Q: The target is an Escherichia coli protein involved in flagellar function: MQLPAFITVPPPTLWFVQRRRYFRISAPLHPPYFCQTKLADNSTLRFRLYDLSLGGMGALLETAKPAELQEGMRFAQIEVNMGQWGVFHFDAQLISISERKVIDGKNETITTPRLSFRFLNVSPTVERQLQRIIFSLEREAREKADKVRD

The starting binder is an antibody Fv: VH: EVQLVESGGGLVQPGGSLRLSCAASGFTFSDYDMNWVRQAPGKGLEWVSYIAFDSMLIYYADSVKGRFTISRDNAKNSLYLQMNSLRAEDTAVYYCAREEFRFDGGSINDYIAYWGQGTLVTVSS VL: DIVMTQSPLSLPVTPGEPASISCRSSQSLLDQLGNLQLDWYLQKPGQSPQLLIYLASNRDSGVPDRFSGSGSGTDFTLKISRVEAEDVGVYYCMQRLDLSTFGQGTRLEIK

Structure prediction before any mutation:
């Protein structure tokens, strides 16, 4: 398991200050956030949000990878349900497909496809909204890490 | 009480530079997104620039892009506007303005709620 | 670029009578969360602008209930049910969907 890189003690000074546009924060595990999109045959592809940044997202595919899913493909209006924050739609390009080992509900390690998307044409309104969501998720993760140390 | 006090306006020649400051008090400055809005004498309002609370997002109006630079110093509770290559059409009162952000049950609300008194910039030969 | 067009540009009103100000955008201001990204401001003579209405229809704190906003998509209206002398000033609509753009302003005066 990999914690966010800096759930240790942050520096006491201005060094917290810079977050890069592409800094990624993990999506919550419980409850998870879900995504969906349509494939060329009009079937629905569903996946779980894994991490998020202003510029893109990582997702875990909980089913077998469709054969037509290829790196470089562009998707219109991927639906991303962010729970209490609402439902967003993004145009995105699939940048990479890799594999991720996760532990399932029977406590067994399985391998799932990991999708990396780059967002396309995000409006300033959505950028501001995403930034607030990412900040809130970062704060929640820090608070949870502090409780584990106790 | 929220207070925003602009300073640094004055008379400057075309092609010159000027730096505006906005001193914030009465709230935790580092929690809020900030804007500059200007108003030419006898004219309407024109949005100029936006900066997020952590400086990670910055936007400019096309009319000032490449000439103006917005910045903030959260340790000093201050917002800045560096204005270079000034033109006569930049003559205006410049307002510092604070956004309000609220999450309201499935809805994210942000809007410009608080304005300073403004500082006059005059660009003239 | 989203263009905001207000009408009328000048609005003389008899005290106690209603007033209505229109704002039109060149494209829909509905965001992905279902909010209409349109705000209304009043600038009284000699003062800084002040927020009246945010997200098309929500009154800011302390704004009298004689002010109401409505609209859909590209067409928005600010209504004042009974104009009072203190309502004199210039009213601006502003979109916040793509950057920020003000309308030209509507100058409300007492006849």
């Amino acid at each position: 398991m990999q914690l966010p890189a800096f759930i240790t003690v942050p520096p006491p000074t201005l060094w917290f200050v810079q977050r890069r546009r592409y800094f990624r924060i993990s999506a919550p595990l419980h409850p998870p956030y879900f995504c969906q999109t349509k494939l060329a045959d009009n079937s629905t592809l569903r996946f779980r949000l894994y991490d998020l940044s202003l510029g893109g997202m990582g997702a875990l595919l909980e089913t077998a990878k469709p054969a037509e899913l290829q790196e470089g493909m562009r998707f219109a209006q991927i639906e991303v349900n962010m729970g209490q924050w609402g439902v967003f739609h993004f145009d995105a390009q699939l940048i990479s497909i890799s594999e991720r080992k996760v532990i399932d509900g029977k406590n067994e390690t399985i391998t799932t496809p990991r999708l990396s998307f780059r967002f396309l044409n995000v409006s300033p309104t959505v950028e501001r909204q995403l930034q607030r969501i990412i900040f809130s998720l970062e704060r929640e993760a820090r608070e949870k890490a502090d409780k584990v140390r106790d | 009480e929220v207070q925003l006090v602009e300073s640094g306006g004055g008379l400057v020649q075309p092609g010159g530079s000027l730096r505006l400051s906005c001193a914030a008090s009465g709230f935790t400055f580092s929690d809020y997104d900030m804007n500059w809005v200007r108003q030419a004498p006898g004219k309407g309002l024109e949005w100029v620039s936006y900066i997020a609370f952590d400086s990670m997002l910055i936007y400019y109006a096309d009319s000032v892009k490449g000439r103006f630079t917005i910045s903030r110093d959260n340790a000093k509770n201050s917002l800045y506007l560096q204005m270079n290559s000034l033109r006569a059409e930049d003559t205006a009162v410049y307002y510092c303005a604070r956004e309000e952000f609220r999450f309201d049950g499935g809805s994210i609300n942000d809007y410009i709620a608080y304005w300073g008194q403004g500082t006059l910039v005059t660009v003239s030969s | 670029d989203i263009v905001m067009t207000q009408s009328p540009l000048s609005l003389p009103v008899t005290p106690g009578e209603p007033a209505s100000i229109s704002c039109r955008s060149s494209q829909s201001l509905l965001d992905q969360l279902g909010n209409l990204q349109l705000d209304w401001y009043l600038q009284k003579p000699g003062q800084s602008p002040q927020l009246l209405i945010y997200l098309a229809s929500n009154r800011d704190s302390g704004v009298p209930d004689r002010f109401s906003g409505s609209g859909s998509g590209t067409d928005f209206t600010l209504k004042i049910s009974r104009v009072e002398a203190e309502d004199v000033g210039v009213y601006y609509c502003m979109q916040r969907l793509d950057l920020s753009t003000f309308g030209q302003g509507t100058r409300l005066e007492i006849k």

Where do they meet?

A: Mainly along the target's helical stretch from P124 to R139, flanked by Q84 to H89, mostly strand, and a loop from R20 to F23. Numbering is sequential along each chain, not by an antibody scheme. Every structure and outcome here is computed, and none is measured.

Q: The first trial combines heavy I108F and light L33R. Is this variant predicted to bind more strongly?

A: No, it is predicted to bind far more weakly, so the start remains the parent sequence. Heavy I108 nestles against target W85, Q129 and I133, and light L33 against target F88. The variant cannot be placed reliably, so its contacts are unknown. A bulky ring or a charge may suit these largely nonpolar spots poorly.

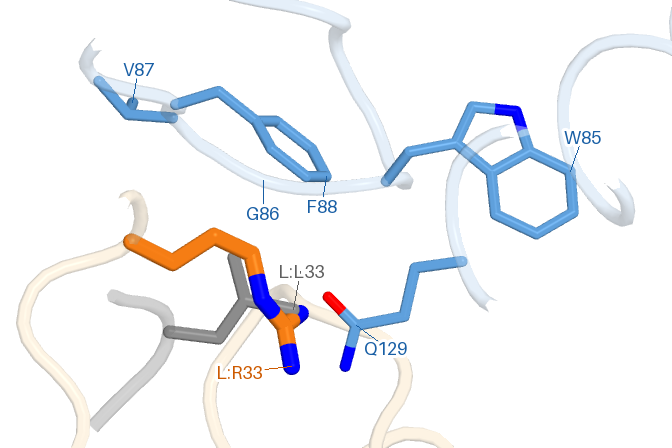
Light L33R near target W85 to F88, with the old side chain gray, the new one orange and target residues blue. Each close-up shows one of several predicted models, with close polar atoms joined by dashes; the text counts only contacts that most of the models share.

Q: Are heavy F103I and light L33M likely to make the binder stickier?

A: Yes, it is predicted to be stickier, and both enter the parent sequence. Heavy I103 keeps the ring's contact with target W85 but loses Q84. Light M33 reaches target G86 as well as F88, while light Q32 gains contact with target V126. Flexible methionine may follow the strand better, though either replacement could be responsible.

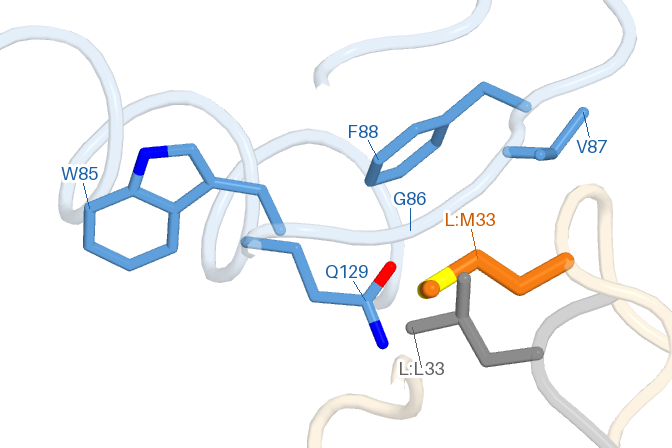
Light L33M beside target G86, V87 and F88.

Q: How does heavy F53Y alter recognition of the target?

A: Predicted recognition worsens, so phenylalanine stays. This CDR-H2 ring shifts from target R132 and F135 to Q131 and F135. Some packing appears elsewhere, but heavy D110 loses its salt bridge to target R128, and light Q32 its backbone hydrogen bond to target H89. The added hydroxyl may disturb the wider fit.

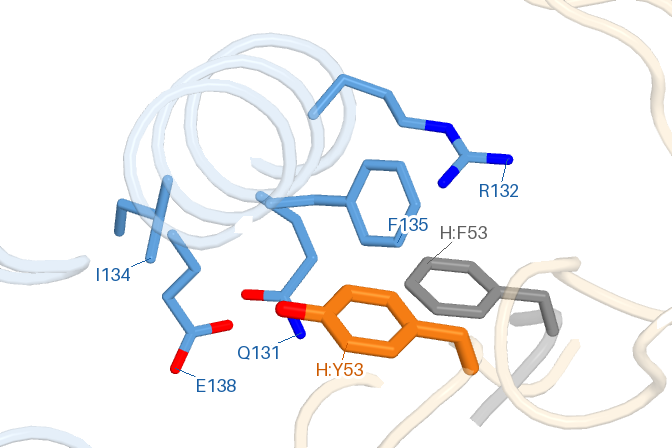
Heavy F53Y among target Q131, R132 and F135.

Q: Is a variant with heavy D54N, heavy F101W and light Q37R worth pursuing?

A: Yes, it is expected to bind better, and all three carry forward. Heavy N54 keeps the hydrogen bond to target Q131, and heavy W101 offers target R132 a broader ring. Light R37 gives up target T125 and sits near R128, a seemingly unfavorable meeting of like charges. Elsewhere, heavy D31 gains a salt bridge to target R139, and heavy I108 a backbone hydrogen bond to target W85. These may outweigh lost light-chain contacts, but no single replacement can be credited.

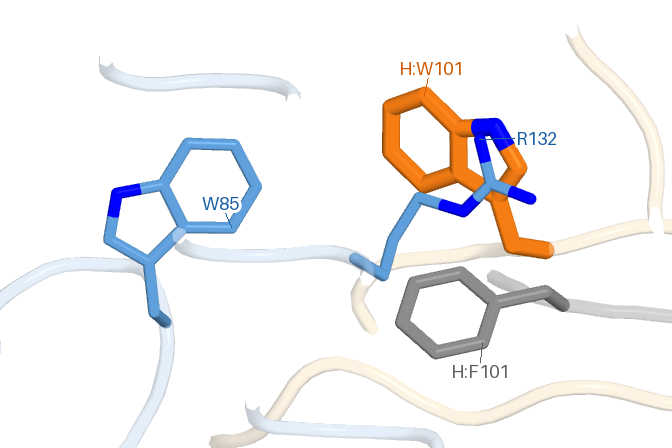
Heavy F101W with target W85 and R132.

Q: Do heavy W101F, G106L and S107D together strengthen predicted binding?

A: No, predicted binding is much weaker, and none is kept. Heavy F101 still rests on target R132. Heavy G106 and S107 skim target Q84 to G86, whereas the leucine only grazes target G83 and the aspartate finds no lasting partner. Heavy I108 loses its backbone bond to target W85, suggesting that CDR-H3 no longer lies as neatly along the strand.

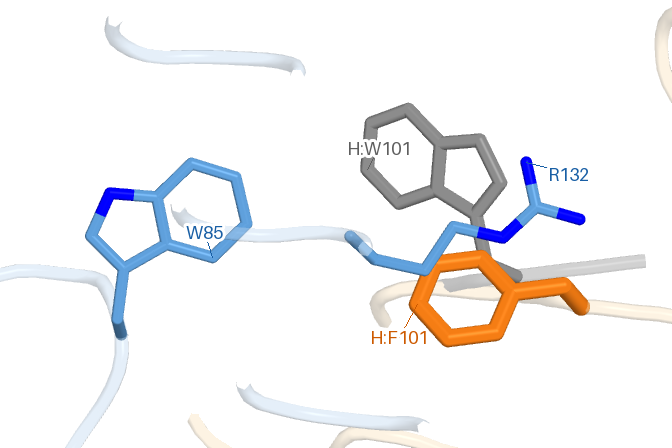
Heavy W101F with target W85 and R132.

Q: Should heavy Y32W with Y50E make the binder stickier?

A: No, it is modelled as far less sticky, and the parent sequence stands. Either ring at heavy 32 only brushes target R132. Heavy E50 swaps tyrosine's packing against target R128 for a salt bridge. The contacts do not readily explain so large a drop, though the charge pair may fail to repay the cost of stripping water from glutamate.

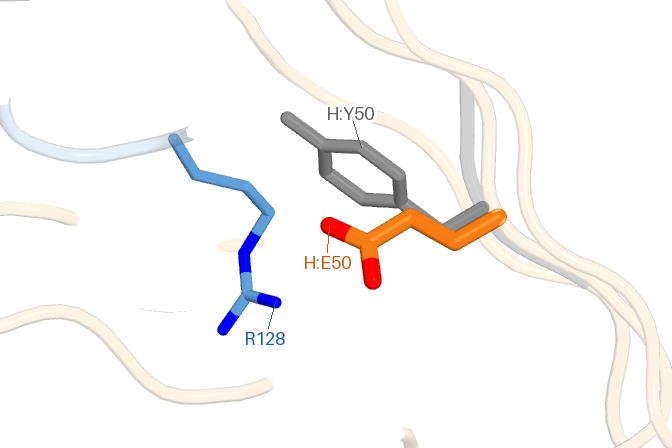
Heavy Y50E beside target R128.

Q: What do heavy Y59R, G106L and N109Y do to recognition?

A: It worsens sharply in the prediction, so all are dropped. Heavy Y59 lies against target P124 and R128 and hydrogen-bonds to E127, while heavy G106 and N109 make only glancing contact. No dependable arrangement emerges for the variant. Arginine near target R128, or extra bulk in CDR-H3, could be the cause.

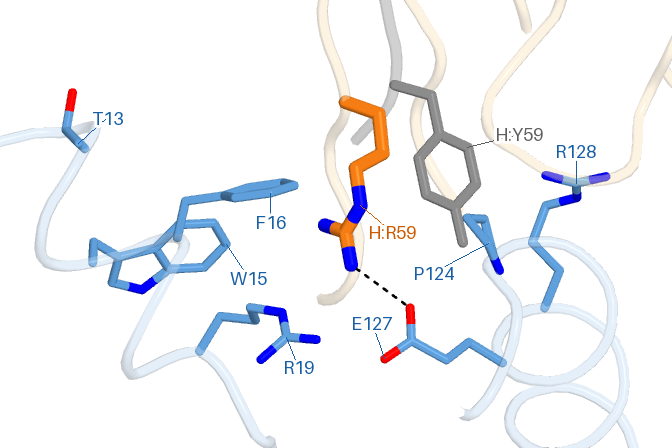
Heavy Y59R with target P124, E127 and R128.

Q: Is heavy M56E worth pursuing for binding?

A: Yes, computed binding improves, and it joins the parent sequence. The methionine hardly reaches target Q131, whereas glutamate lies against target Y22 and F23 and hydrogen-bonds to the F23 backbone. A carboxylate can accept a bond from a backbone amide, which plausibly anchors CDR-H2 to this loop. With only one replacement in the trial, the gain belongs to it.

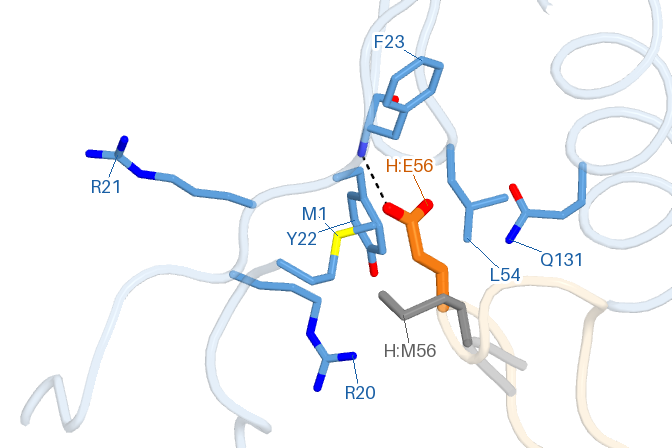
Heavy M56E near target Y22, F23 and Q131.

Q: Is the heavy Y50L and Y59W variant predicted to bind more strongly?

A: No, it is predicted to bind much more weakly, and both tyrosines stay. Heavy L50 still meets target R128, and heavy W59 still covers target P124 and R128. However, the hydrogen bonds from heavy Y59 to target E127 and the P124 backbone vanish. Losing that hydroxyl may matter, although the leucine could share the blame.

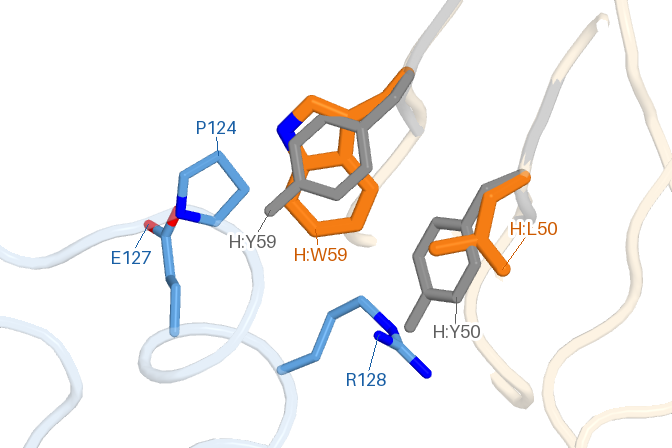
Heavy Y59W and Y50L near target P124, E127 and R128, with the old binder overlaid on the new pose.

Q: On this parent sequence, is heavy F53Y likely to add stickiness?

A: No, it is again predicted to be less sticky and is set aside. The ring keeps target Q131 and F135 and adds a hydrogen bond to E138. Yet backbone hydrogen bonds from heavy D31 to target R132 and from heavy I108 to target W85 disappear. In both trials, tyrosine seems to cost contacts elsewhere.

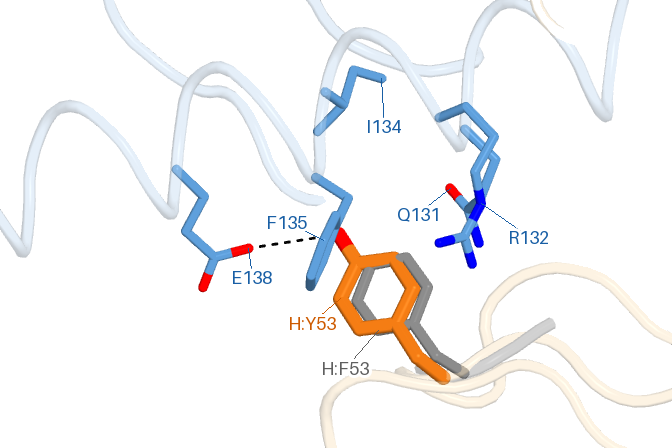
Heavy F53Y among target Q131, F135 and E138.

Q: How do heavy W101H and G106T change recognition?

A: Modelled recognition becomes far worse, so neither carries forward. Histidine keeps contact with target R132 and adds a hydrogen bond, but lacks tryptophan's reach to F135. Threonine, like glycine, only skims the target strand, and heavy I108 loses its backbone bond to target W85. Either the smaller ring or the loss of glycine's flexibility might account for this.

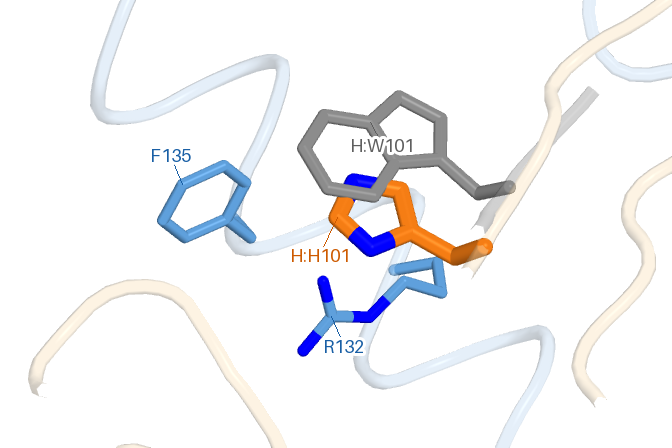
Heavy W101H beside target R132 and F135.

Q: Does heavy G105P merit pursuing?

A: No, it is expected to bind worse, and glycine stays. The glycine has no consistent target partner, and proline merely grazes target Q84. Heavy D31 and W101 both lose target F135, while heavy W101 gains target R128. Proline's rigid backbone may reshape CDR-H3 and move its neighbors.

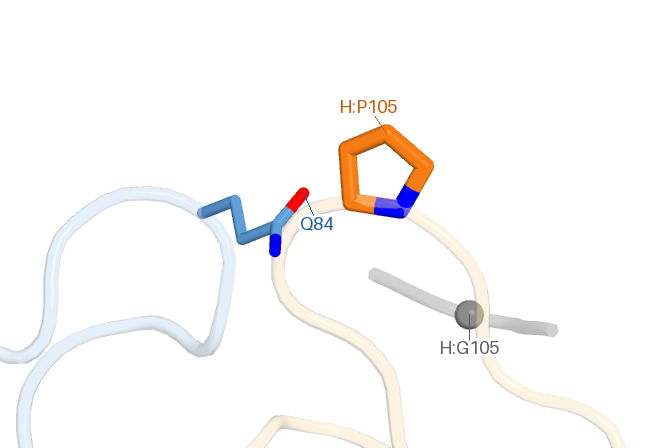
Heavy G105P near target Q84, with the old binder overlaid on the new pose.

Q: Is stronger binding predicted with heavy Y50D, E56L and I108Y?

A: No, far weaker binding is predicted, leaving the parent sequence unchanged. Heavy Y50 supports target R128, heavy E56 holds target Y22 and F23, and heavy I108 fits against target W85, R132 and I133. The variant yields no trustworthy placement, so new contacts cannot explain the result, but the replacements affect helix, loop and strand contacts at once.

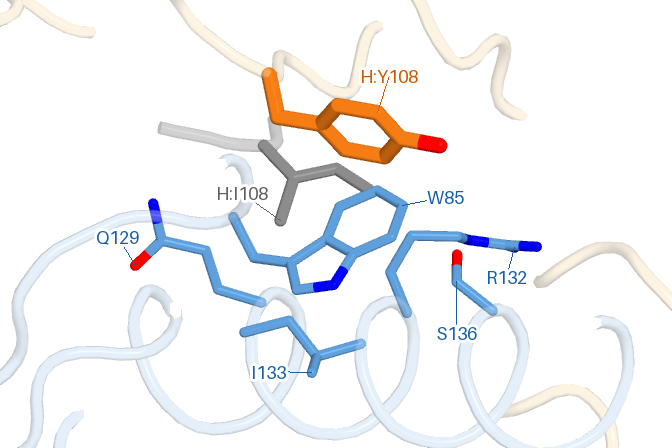
Heavy I108Y near target W85, Q129, R132 and I133, with the variant overlaid on the earlier design's pose.

Q: Would heavy D33Q with E56Y make the binder stickier?

A: No, it is computed to be less sticky, and neither is kept. Neutral heavy Q33 forfeits the salt bridge to target R132. Heavy Y56 still touches target F23 but loses Y22 and the backbone hydrogen bond. Either missing carboxylate could explain the decline.

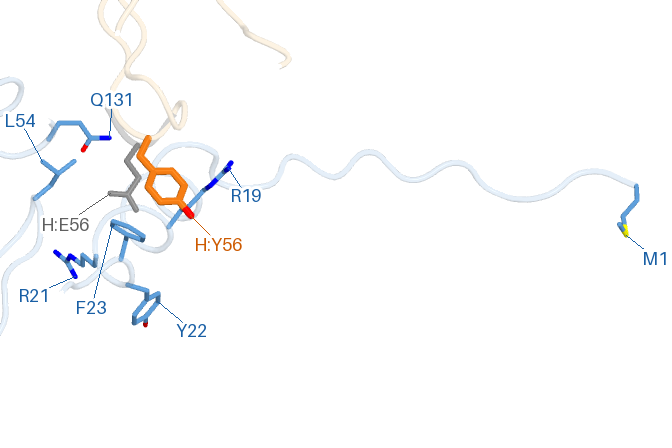
Heavy E56Y near target Y22 and F23.

Q: Which design comes out best overall?

A: The one carrying heavy D54N, M56E, F101W and F103I with light L33M and Q37R. It is predicted to bind far better than the start, with a confidently modelled interface.

Its sequence is: VH: EVQLVESGGGLVQPGGSLRLSCAASGFTFSDYDMNWVRQAPGKGLEWVSYIAFNSELIYYADSVKGRFTISRDNAKNSLYLQMNSLRAEDTAVYYCAREEWRIDGGSINDYIAYWGQGTLVTVSS VL: DIVMTQSPLSLPVTPGEPASISCRSSQSLLDQMGNLRLDWYLQKPGQSPQLLIYLASNRDSGVPDRFSGSGSGTDFTLKISRVEAEDVGVYYCMQRLDLSTFGQGTRLEIK

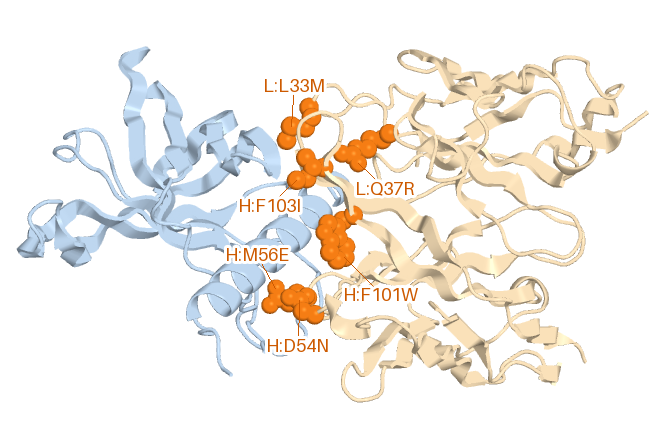
The final complex, with the target pale blue, the binder pale orange and side chains that differ from the start as orange spheres.

Q: What does this target want from a binder?

A: Along the helix, the predictions favor acids and aromatic rings in specific places. Heavy D33 and D110 pair with target R132, and heavy D31 with target R139. Heavy Y50 and Y59 cover target R128, with heavy Y59 also supplying hydrogen bonds, while heavy F53 and W101 meet target F135. The backbones of light R96 and L97 hold target T125.

On the flanks, they favor glutamate at heavy 56 for the target F23 backbone, and nonaromatic hydrophobic side chains along the strand: heavy I103 and I108 at target W85, and light M33 at target F88.

They disfavor tyrosine at heavy 53 and proline at heavy 105. Judging only from combined replacements, they also discourage rings at heavy 108, larger residues at heavy 106, and removing heavy Y50 or Y59. A new salt bridge or hydrogen bond does not by itself ensure better predicted binding.